# Fitting a helical minibinder to a minor capsid protein

How can a binder grip a surface made largely of loops? This site, on a minor capsid protein from Actinomycetes, offered glycine-rich backbone, acidic and basic side chains, and small nonpolar patches of proline and leucine. Burying a polar group costs it its water, so a binder must supply replacement partners while covering the nonpolar surface.

Target sequence, possibly a single domain: MTAPENPPSLSEEFAELLDELGVATYDPAGVGGNVFVLGLPADPDLAVRVATYAGVESDSKHGYDEPNVQVWVRGPRGNPVAAERLAQRVYLACHGLRPRTLPGGTPVLSCIGNQAGPIYVGPDEHGRHELSVNFRVELRRRGLRNRT

Starting minibinder, 86 residues: QEPSEEYVERYVRHMLRKGTGKKMQVQVAAEQYAGIDTQIRFLEAVERKILEYLAEETDPATRERLRKNLELVREVLRELREKRAQ

Here is the predicted structure of the unmutated complex.
Amino acid sequence: MTAPENPPSLSEEFAELLDELGVATYDPAGVGGNVFVLGLPADPDLAVRVATYAGVESDSKHGYDEPNVQVWVRGPRGNPVAAERLAQRVYLACHGLRPRTLPGGTPVLSCIGNQAGPIYVGPDEHGRHELSVNFRVELRRRGLRNRT
Amino acid sequence: QEPSEEYVERYVRHMLRKGTGKKMQVQVAAEQYAGIDTQIRFLEAVERKILEYLAEETDPATRERLRKNLELVREVLRELREKRAQ
């Protein structure tokens, strides 16, 4: 029995989730839309980046991971409320999600904001306002190692 | 900054495949532009592009997504034009 050769990363699945929830627009080709996984391009000025980082759950019980998903939001200088509004909608759409399967097939048991809303990070080098929204995500993952 | 024809094209292409076409997605796309006149010009370009795709699209589900998004774009345009007039 063969697993898919190149399953999507959690970041890619979460980016697609944001699109499915209607928060923003993810183009998997990385060209269009306003949600990205590889970093933030020069445009559009109002954009979202999804990244994951390991949680402390690497030593947890079998079949159970709690990675963190960071959603970074950047908005234009001349419309600073736009970034805050988008970040808040990300939080509201994802915080407290009921168990579901992400678009790439990864089962998610919970998605809980690490804070009670977005965190203002400050402007970037071009004066564009940036915020982060962080989630702890509980995944059901089983080890792929064969038993011997 | 002025609307990019290339970005307008890429934005509308999402509607061809799977976008839900929610009003918030339209508002977020327009809000990348700081000025209300620029936001309106962007959405007018999006409206024109949707109509171009509708003229040629035959798949019923895709046509319905395009129609729903067109109505959302027109609703946001109306709101922006009203705001500009105040």
């Amino acid at each position: 029995m063969t697993a898919p050769e190149n399953p999507p990363s959690l970041s890619e699945e979460f980016a697609e989730l944001l699109d499915e929830l209607g928060v923003a627009t993810y183009d998997p080709a990385g060209v269009g839309g306003n949600v990205f996984v590889l970093g933030l391009p020069a445009d559009p000025d109002l954009a979202v980046r999804v990244a994951t980082y390991a949680g402390v759950e690497s030593d947890s019980k079998h079949g159970y991971d709690e990675p963190n998903v960071q959603v970074w939001v950047r908005g234009p200088r001349g419309n600073p409320v736009a970034a805050e509004r988008l970040a808040q909608r990300v939080y509201l759409a994802c915080h407290g999600l009921r168990p579901r399967t992400l678009p790439g097939g990864t089962p998610v048991l919970s998605c809980i904001g690490n804070q009670a809303g977005p965190i203002y990070v400050g402007p970037d080098e071009h004066g564009r306002h940036e915020l982060s929204v962080n989630f702890r995500v509980e995944l059901r993952r089983r080890g792929l190692r064969n038993r011997t | 900054q002025e609307p990019s024809e290339e970005y307008v094209e890429r934005y509308v292409r999402h509607m061809l495949r799977k976008g839900t076409g929610k009003k918030m997605q339209v508002q977020v796309a327009a809000e990348q532009y700081a000025g209300i006149d620029t936001q309106i010009r962007f959405l007018e370009a999006v409206e024109r592009k949707i109509l171009e795709y509708l003229a040629e699209e035959t798949d019923p589900a895709t046509r319905e997504r395009l129609r729903k998004n067109l109505e959302l774009v027109r609703e946001v345009l109306r709101e922006l034009r009203e705001k500009r007039a105040q």

All structures and binding outcomes here were computed, with no affinity measurements behind them.

The starting binder faced the target with its first two helices and nearby loops. Each round made swaps in the best design so far and was compared with it.

## Round 1: His14 to Asn, Lys22 to Glu, Ala34 to Gln

Consider these swaps, which greatly worsened predicted binding. Binder His14 had rested against target Thr25, while binder Lys22 and Ala34 covered target Gly22 and Gly78. The variant could not be placed reliably and was dropped. Adding a carboxylate near an acidic stretch of the target may have contributed.

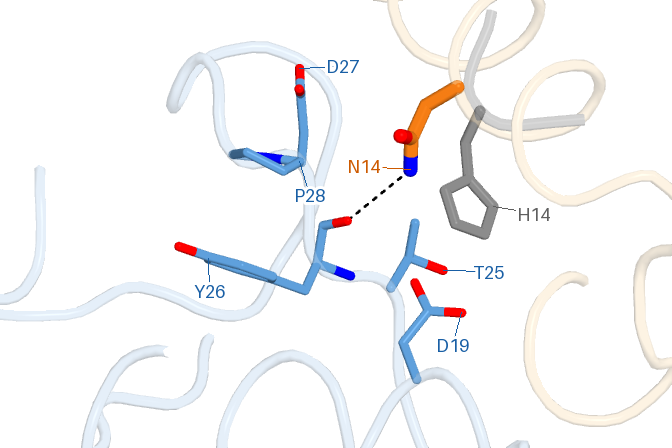
His14 to Asn, with the old side chain gray, the new one orange, and target residues including Thr25 and Asp27 blue. Each close-up shows one of several predicted models, with close polar atoms joined by dashes; the description keeps to bonds found in a majority of the models.

## Round 2: Arg10 to Glu, Tyr11 to Trp, Ala34 to Glu

For this binder, the combination hindered predicted binding and was discarded. Binder Arg10 had lain against target Val31 and hydrogen-bonded to its backbone, whereas binder Tyr11 only grazed target Thr25. Glutamate cannot replace arginine as a hydrogen-bond donor, a plausible cost, although the new pose was uncertain.

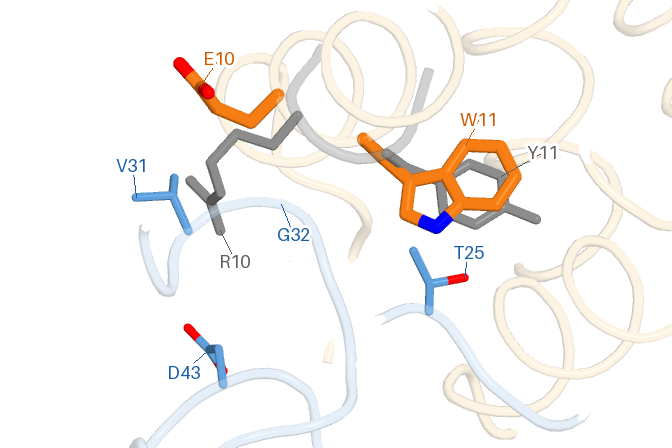
Arg10 to Glu and Tyr11 to Trp, with target Thr25, Val31, Gly32 and Asp43.

## Round 3: Gln1 to Met, Met24 to Ile

By the model's reckoning, this variant was a weaker binder than the starting design, which stayed. Binder Gln1 had brushed target Asp45, and binder Met24 had leaned on target Arg89. Branched isoleucine may follow an arginine less easily than flexible methionine, but no dependable pose showed this.

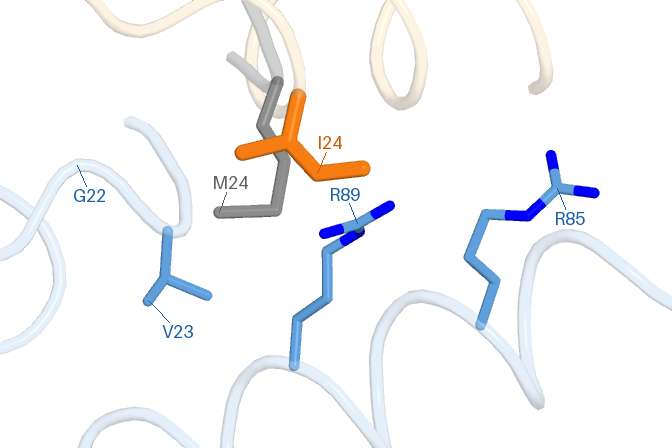
Met24 to Ile, overlaid on the earlier pose, with target Arg85 and Arg89.

## Round 4: Tyr7 to Phe, Ala29 to Gln

The model suggested that this pair left affinity far higher than before. Binder Phe7 kept a ring against target Pro44 while shedding the hydroxyl. Binder Gln29 packed against target Asn34, which alanine had scarcely reached. Elsewhere, binder His14 gained contact with target Gly32, and binder Thr20 with target Thr25. Filling a gap or avoiding a buried hydroxyl could each have helped. Both swaps were carried forward.

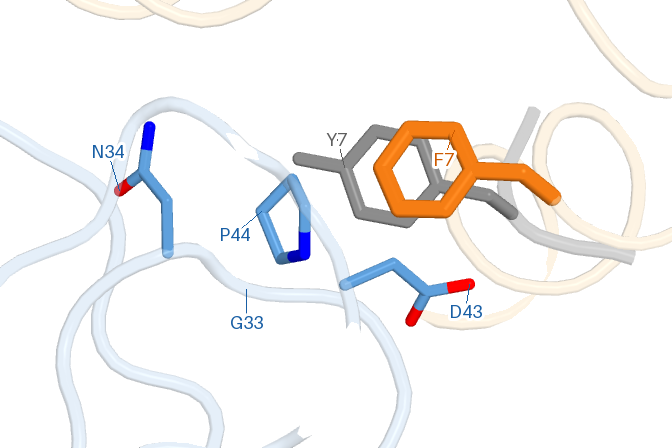
Tyr7 to Phe, with target Gly33, Asn34, Asp43 and Pro44.

## Round 5: Thr20 to Ala, Tyr53 to Leu

Consider this pair, which sharply reduced predicted binding and was rejected. Binder Thr20 had touched target Thr25, while binder Tyr53, in the third helix, had no lasting target contact. With the new pose unresolved, lost loop packing and a disturbed binder fold both remained possible.

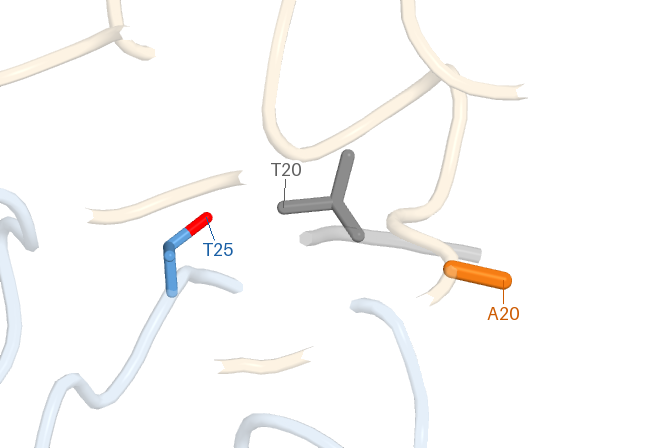
Thr20 to Ala, overlaid on the earlier pose, with target Thr25.

## Round 6: Phe7 to Ile, Met24 to Ala, Glu31 to Gln

For this binder, these swaps severely hindered modelled binding and were not kept. They removed the ring on target Pro44 and altered two partners of target Arg89: binder Met24, which packed against it, and binder Glu31, which formed a salt bridge. Any of these could have mattered, and no reliable complex emerged.

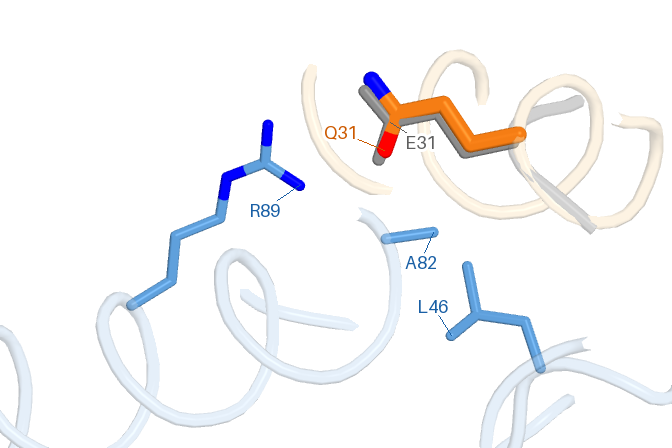
Glu31 to Gln, overlaid on the earlier pose, with target Leu46, Ala82 and Arg89.

## Round 7: Arg10 to Leu, Met24 to Val, Gln25 to Asn

By the model's reckoning, this variant bound far more weakly than the best design so far. Binder Arg10 had by now formed a salt bridge with target Asp43, which leucine cannot do. Binder Gln25 had hydrogen-bonded to the target's Asp19 side chain and the backbone of Asp19 and Ala24. Shorter asparagine might not span those partners, though its placement was uncertain. The variant was dropped.

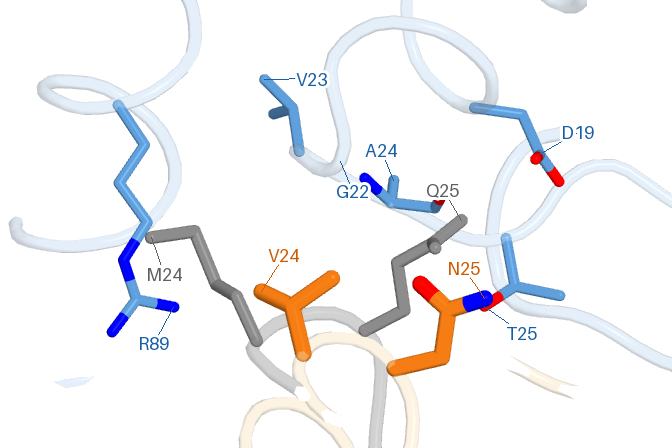
Gln25 to Asn and Met24 to Val, with target Asp19, Ala24 and Arg89.

## Round 8: Gln1 to Ser, Ala34 to Glu

The model suggested that these swaps left affinity about where it was, and neither was adopted. Binder Ser1 hydrogen-bonded to target Asp45, as Gln1 did in the best design so far. Binder Glu34 rested on target Gly78, whereas alanine had skimmed target Asn79. This tolerance hinted that the loss in round 2 came from binder position 10 or 11.

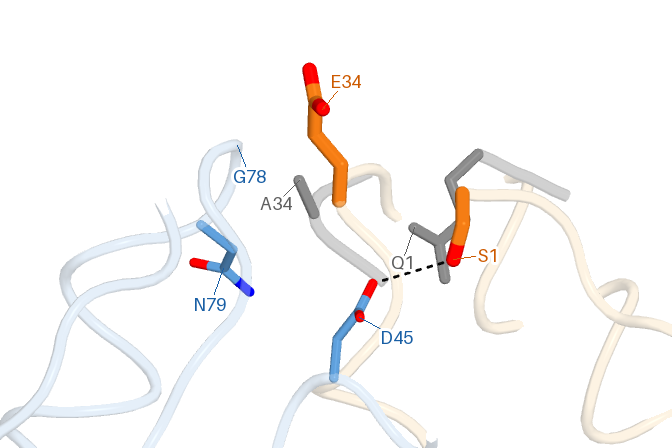
Ala34 to Glu and Gln1 to Ser, with target Asp45, Gly78 and Asn79.

## Round 9: Phe7 to Leu, Gln25 to Arg, Glu31 to Met

Consider this trio, which made predicted binding much worse and was discarded. The binder lost its ring at target Pro44 and its negative charge beside target Arg89. Arginine might seem suited to target Asp19, but may have been too bulky to replace a glutamine held against backbone. No trustworthy pose settled the question.

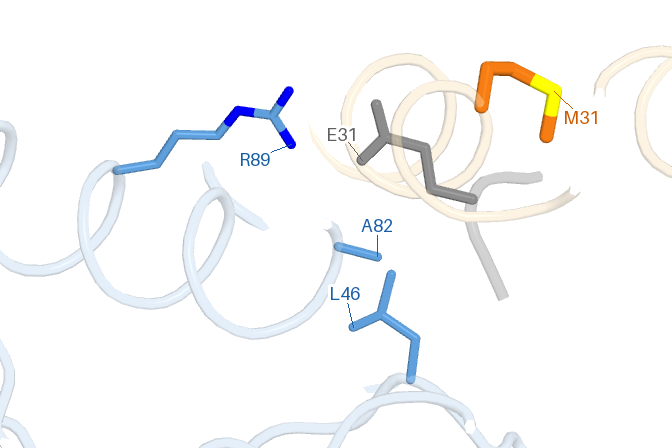
Glu31 to Met, overlaid on the earlier pose, with target Leu46, Ala82 and Arg89.

## Round 10: Thr20 to Val, Val28 to Ile

For this binder, the two swaps were predicted to hinder binding greatly, and neither stayed. Binder Val28 had sat against target Leu46 and Leu86, where an extra carbon might cause crowding. Binder Val20 preserved threonine's shape but lacked its hydroxyl. Without a reliable pose, the contacts could not explain so large a loss.

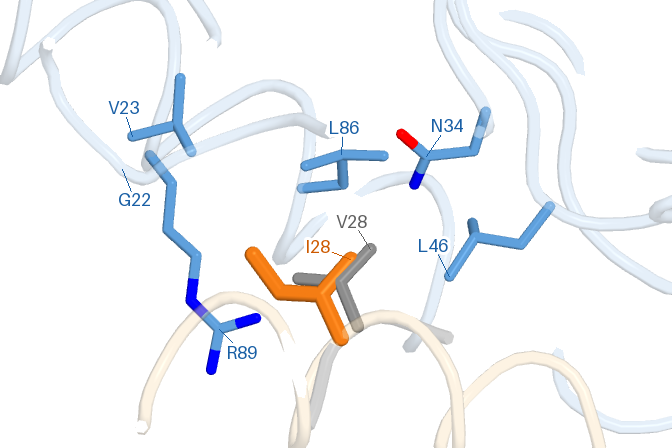
Val28 to Ile, with target Val23, Leu46 and Leu86.

## Round 11: Phe7 to Val, Lys22 to Leu, Gln25 to Lys

By the model's reckoning, this variant was a much weaker binder, and it was set aside. Its placement was unclear. Binder Val7 may have been too short to cover target Pro44, and both other swaps altered residues lying over target Gly22. Lysine also lacks glutamine's ability to both donate and accept hydrogen bonds.

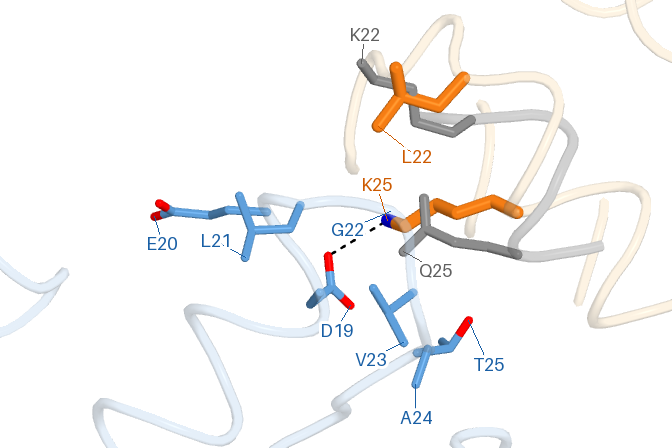
Gln25 to Lys and Lys22 to Leu, with target Asp19, Gly22 and Ala24.

## Round 12: His14 to Val, Thr20 to Ala, Gln25 to Asn

The model suggested that these swaps left affinity far lower than before. Binder Val14 still met target Asp27 and Gly32, but neither it nor binder Ala20 held target Thr25. Binder Asn25 kept the bond to target Ala24's backbone and lost those to Asp19, consistent with its shorter reach. New packing between binder Met24 and target Gly22 apparently could not compensate. The swaps were rejected.

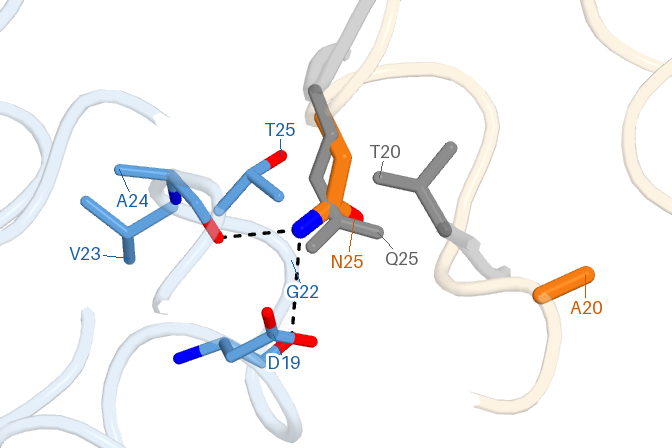
Gln25 to Asn and Thr20 to Ala, with target Asp19, Ala24 and Thr25.

## Round 13: Leu16 to Lys, Gln27 to Leu, Gln29 to Met

Consider this combination, which improved predicted binding. Binder Met29 retained contact with target Asn34 and extended across Thr25 and Gly33, suggesting that a flexible nonpolar chain suited this loop. Binder positions 16 and 27 had no persistent target contact before or after, but could have acted through the fold. All three swaps were carried forward.

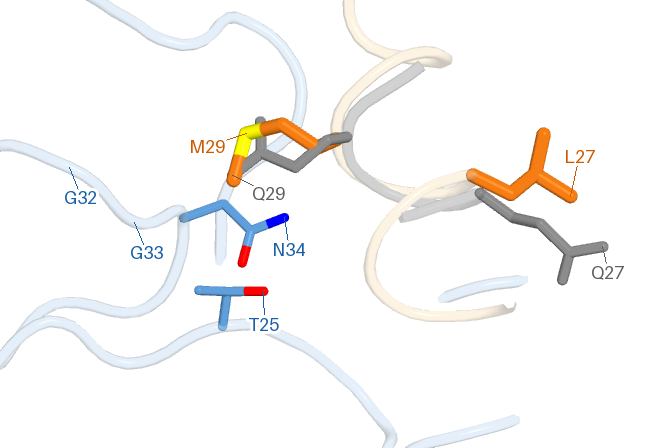
Gln29 to Met and Gln27 to Leu, with target Thr25, Gly33 and Asn34.

## Round 14: Phe7 to Tyr, Tyr11 to Phe, Met24 to Asn

For this binder, the set hindered predicted binding and was dropped. The binder's ring at position 7 still covered target Pro44, and that at 11 still grazed target Gly32. Binder Asn24 traded packing on target Arg89 for hydrogen bonds to it and to target Gly22's backbone. Those bonds may not have repaid the cost of shedding water, though the hydroxyl changes could also have mattered.

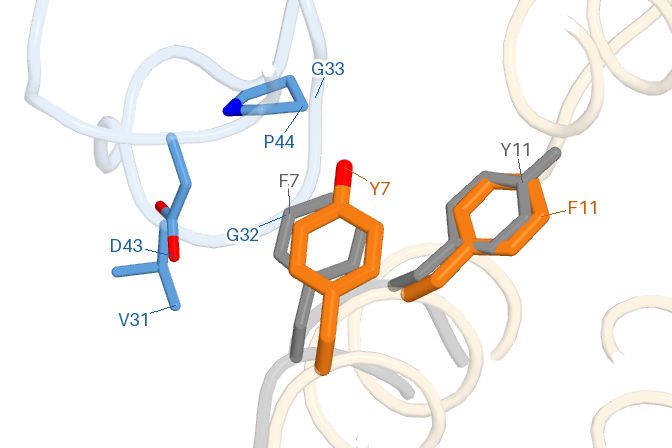
Phe7 to Tyr and Tyr11 to Phe, with target Gly32, Asp43 and Pro44.

## Round 15: Phe7 to Gln, Thr20 to Leu, Glu31 to Leu

By the model's reckoning, this variant bound far more weakly than the best design so far, which stood. Binder Thr20 and Glu31 had made only glancing contacts in that design, so losing the ring on target Pro44 was a plausible cause. The new arrangement was too uncertain to confirm it.

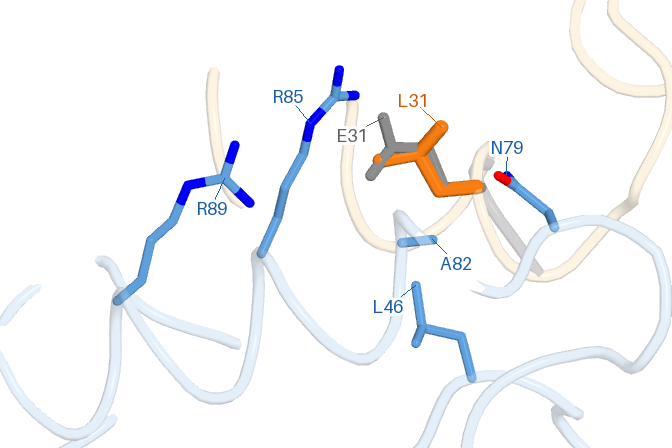
Glu31 to Leu, overlaid on the earlier pose, with target Leu46, Arg85 and Arg89.

## Round 16: Arg10 to Lys, Lys22 to Tyr, Glu31 to Gln

The model suggested that these swaps lowered affinity, and they were not kept. Binder Lys10 still lay against target Val31 but lost the backbone hydrogen bond and the salt bridge to target Asp43, suggesting that charge alone was insufficient. Binder Tyr22 added contact with target Leu21, while binder Gln31 no longer brushed target Arg85 or Arg89.

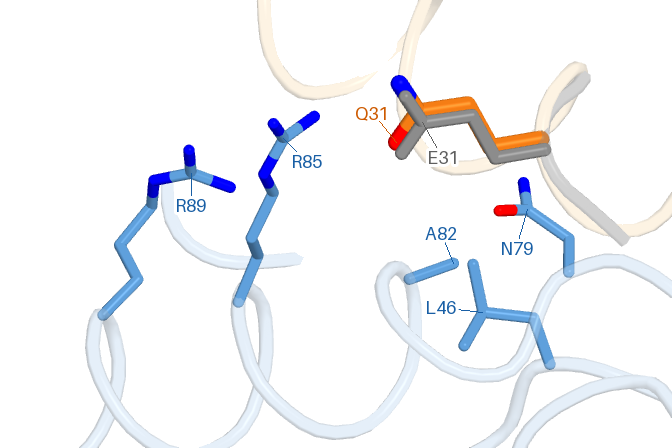
Glu31 to Gln, with target Asn79, Arg85 and Arg89.

## What the target wants from a binder

The best design came from round 13 and was predicted to bind far better than the start. Its net swaps were Tyr7 to Phe, Leu16 to Lys, Gln27 to Leu and Ala29 to Met.

Final sequence: QEPSEEFVERYVRHMKRKGTGKKMQVLVMAEQYAGIDTQIRFLEAVERKILEYLAEETDPATRERLRKNLELVREVLRELREKRAQ

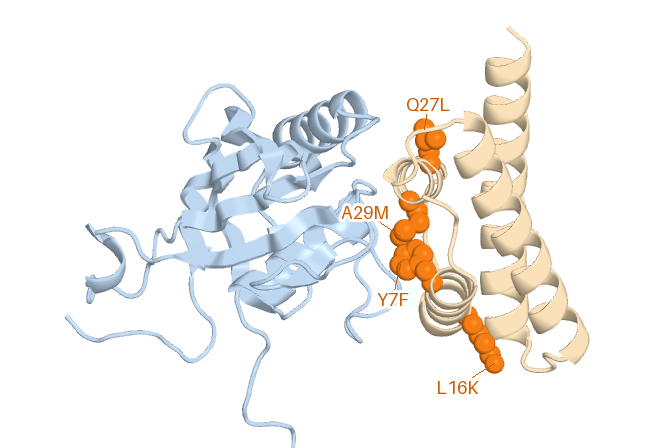
The final complex, with the target pale blue, the binder pale orange and side chains differing from the start as orange spheres.

Because swaps always came in groups, preferences at single positions remained inferences. For polar contacts, the predictions favored binder Gln25 reaching target Asp19 and Ala24, and binder Arg10 joining target Val31 and Asp43. In the confidently modelled final interface, binder Arg17 also formed a salt bridge with target Asp27, and binder Lys18 with target Glu16 and Asp19, though neither was varied.

For packing, they favored an aromatic ring at binder position 7 on target Pro44, histidine at 14 and methionine at 29 along the target's Thr25 to Asn34 loop, compact valine at 28 on target Leu46 and Leu86, and methionine at 24 along target Arg89. Binder Lys22, Gln32 and Ala34 completed the surface, and positions 1 and 34 tolerated change together.

The predictions argued against removing the binder's ring at 7, shortening or charging Gln25, or replacing Arg10, even with lysine. They also favored keeping binder Thr20 and Glu31, despite their light final contacts.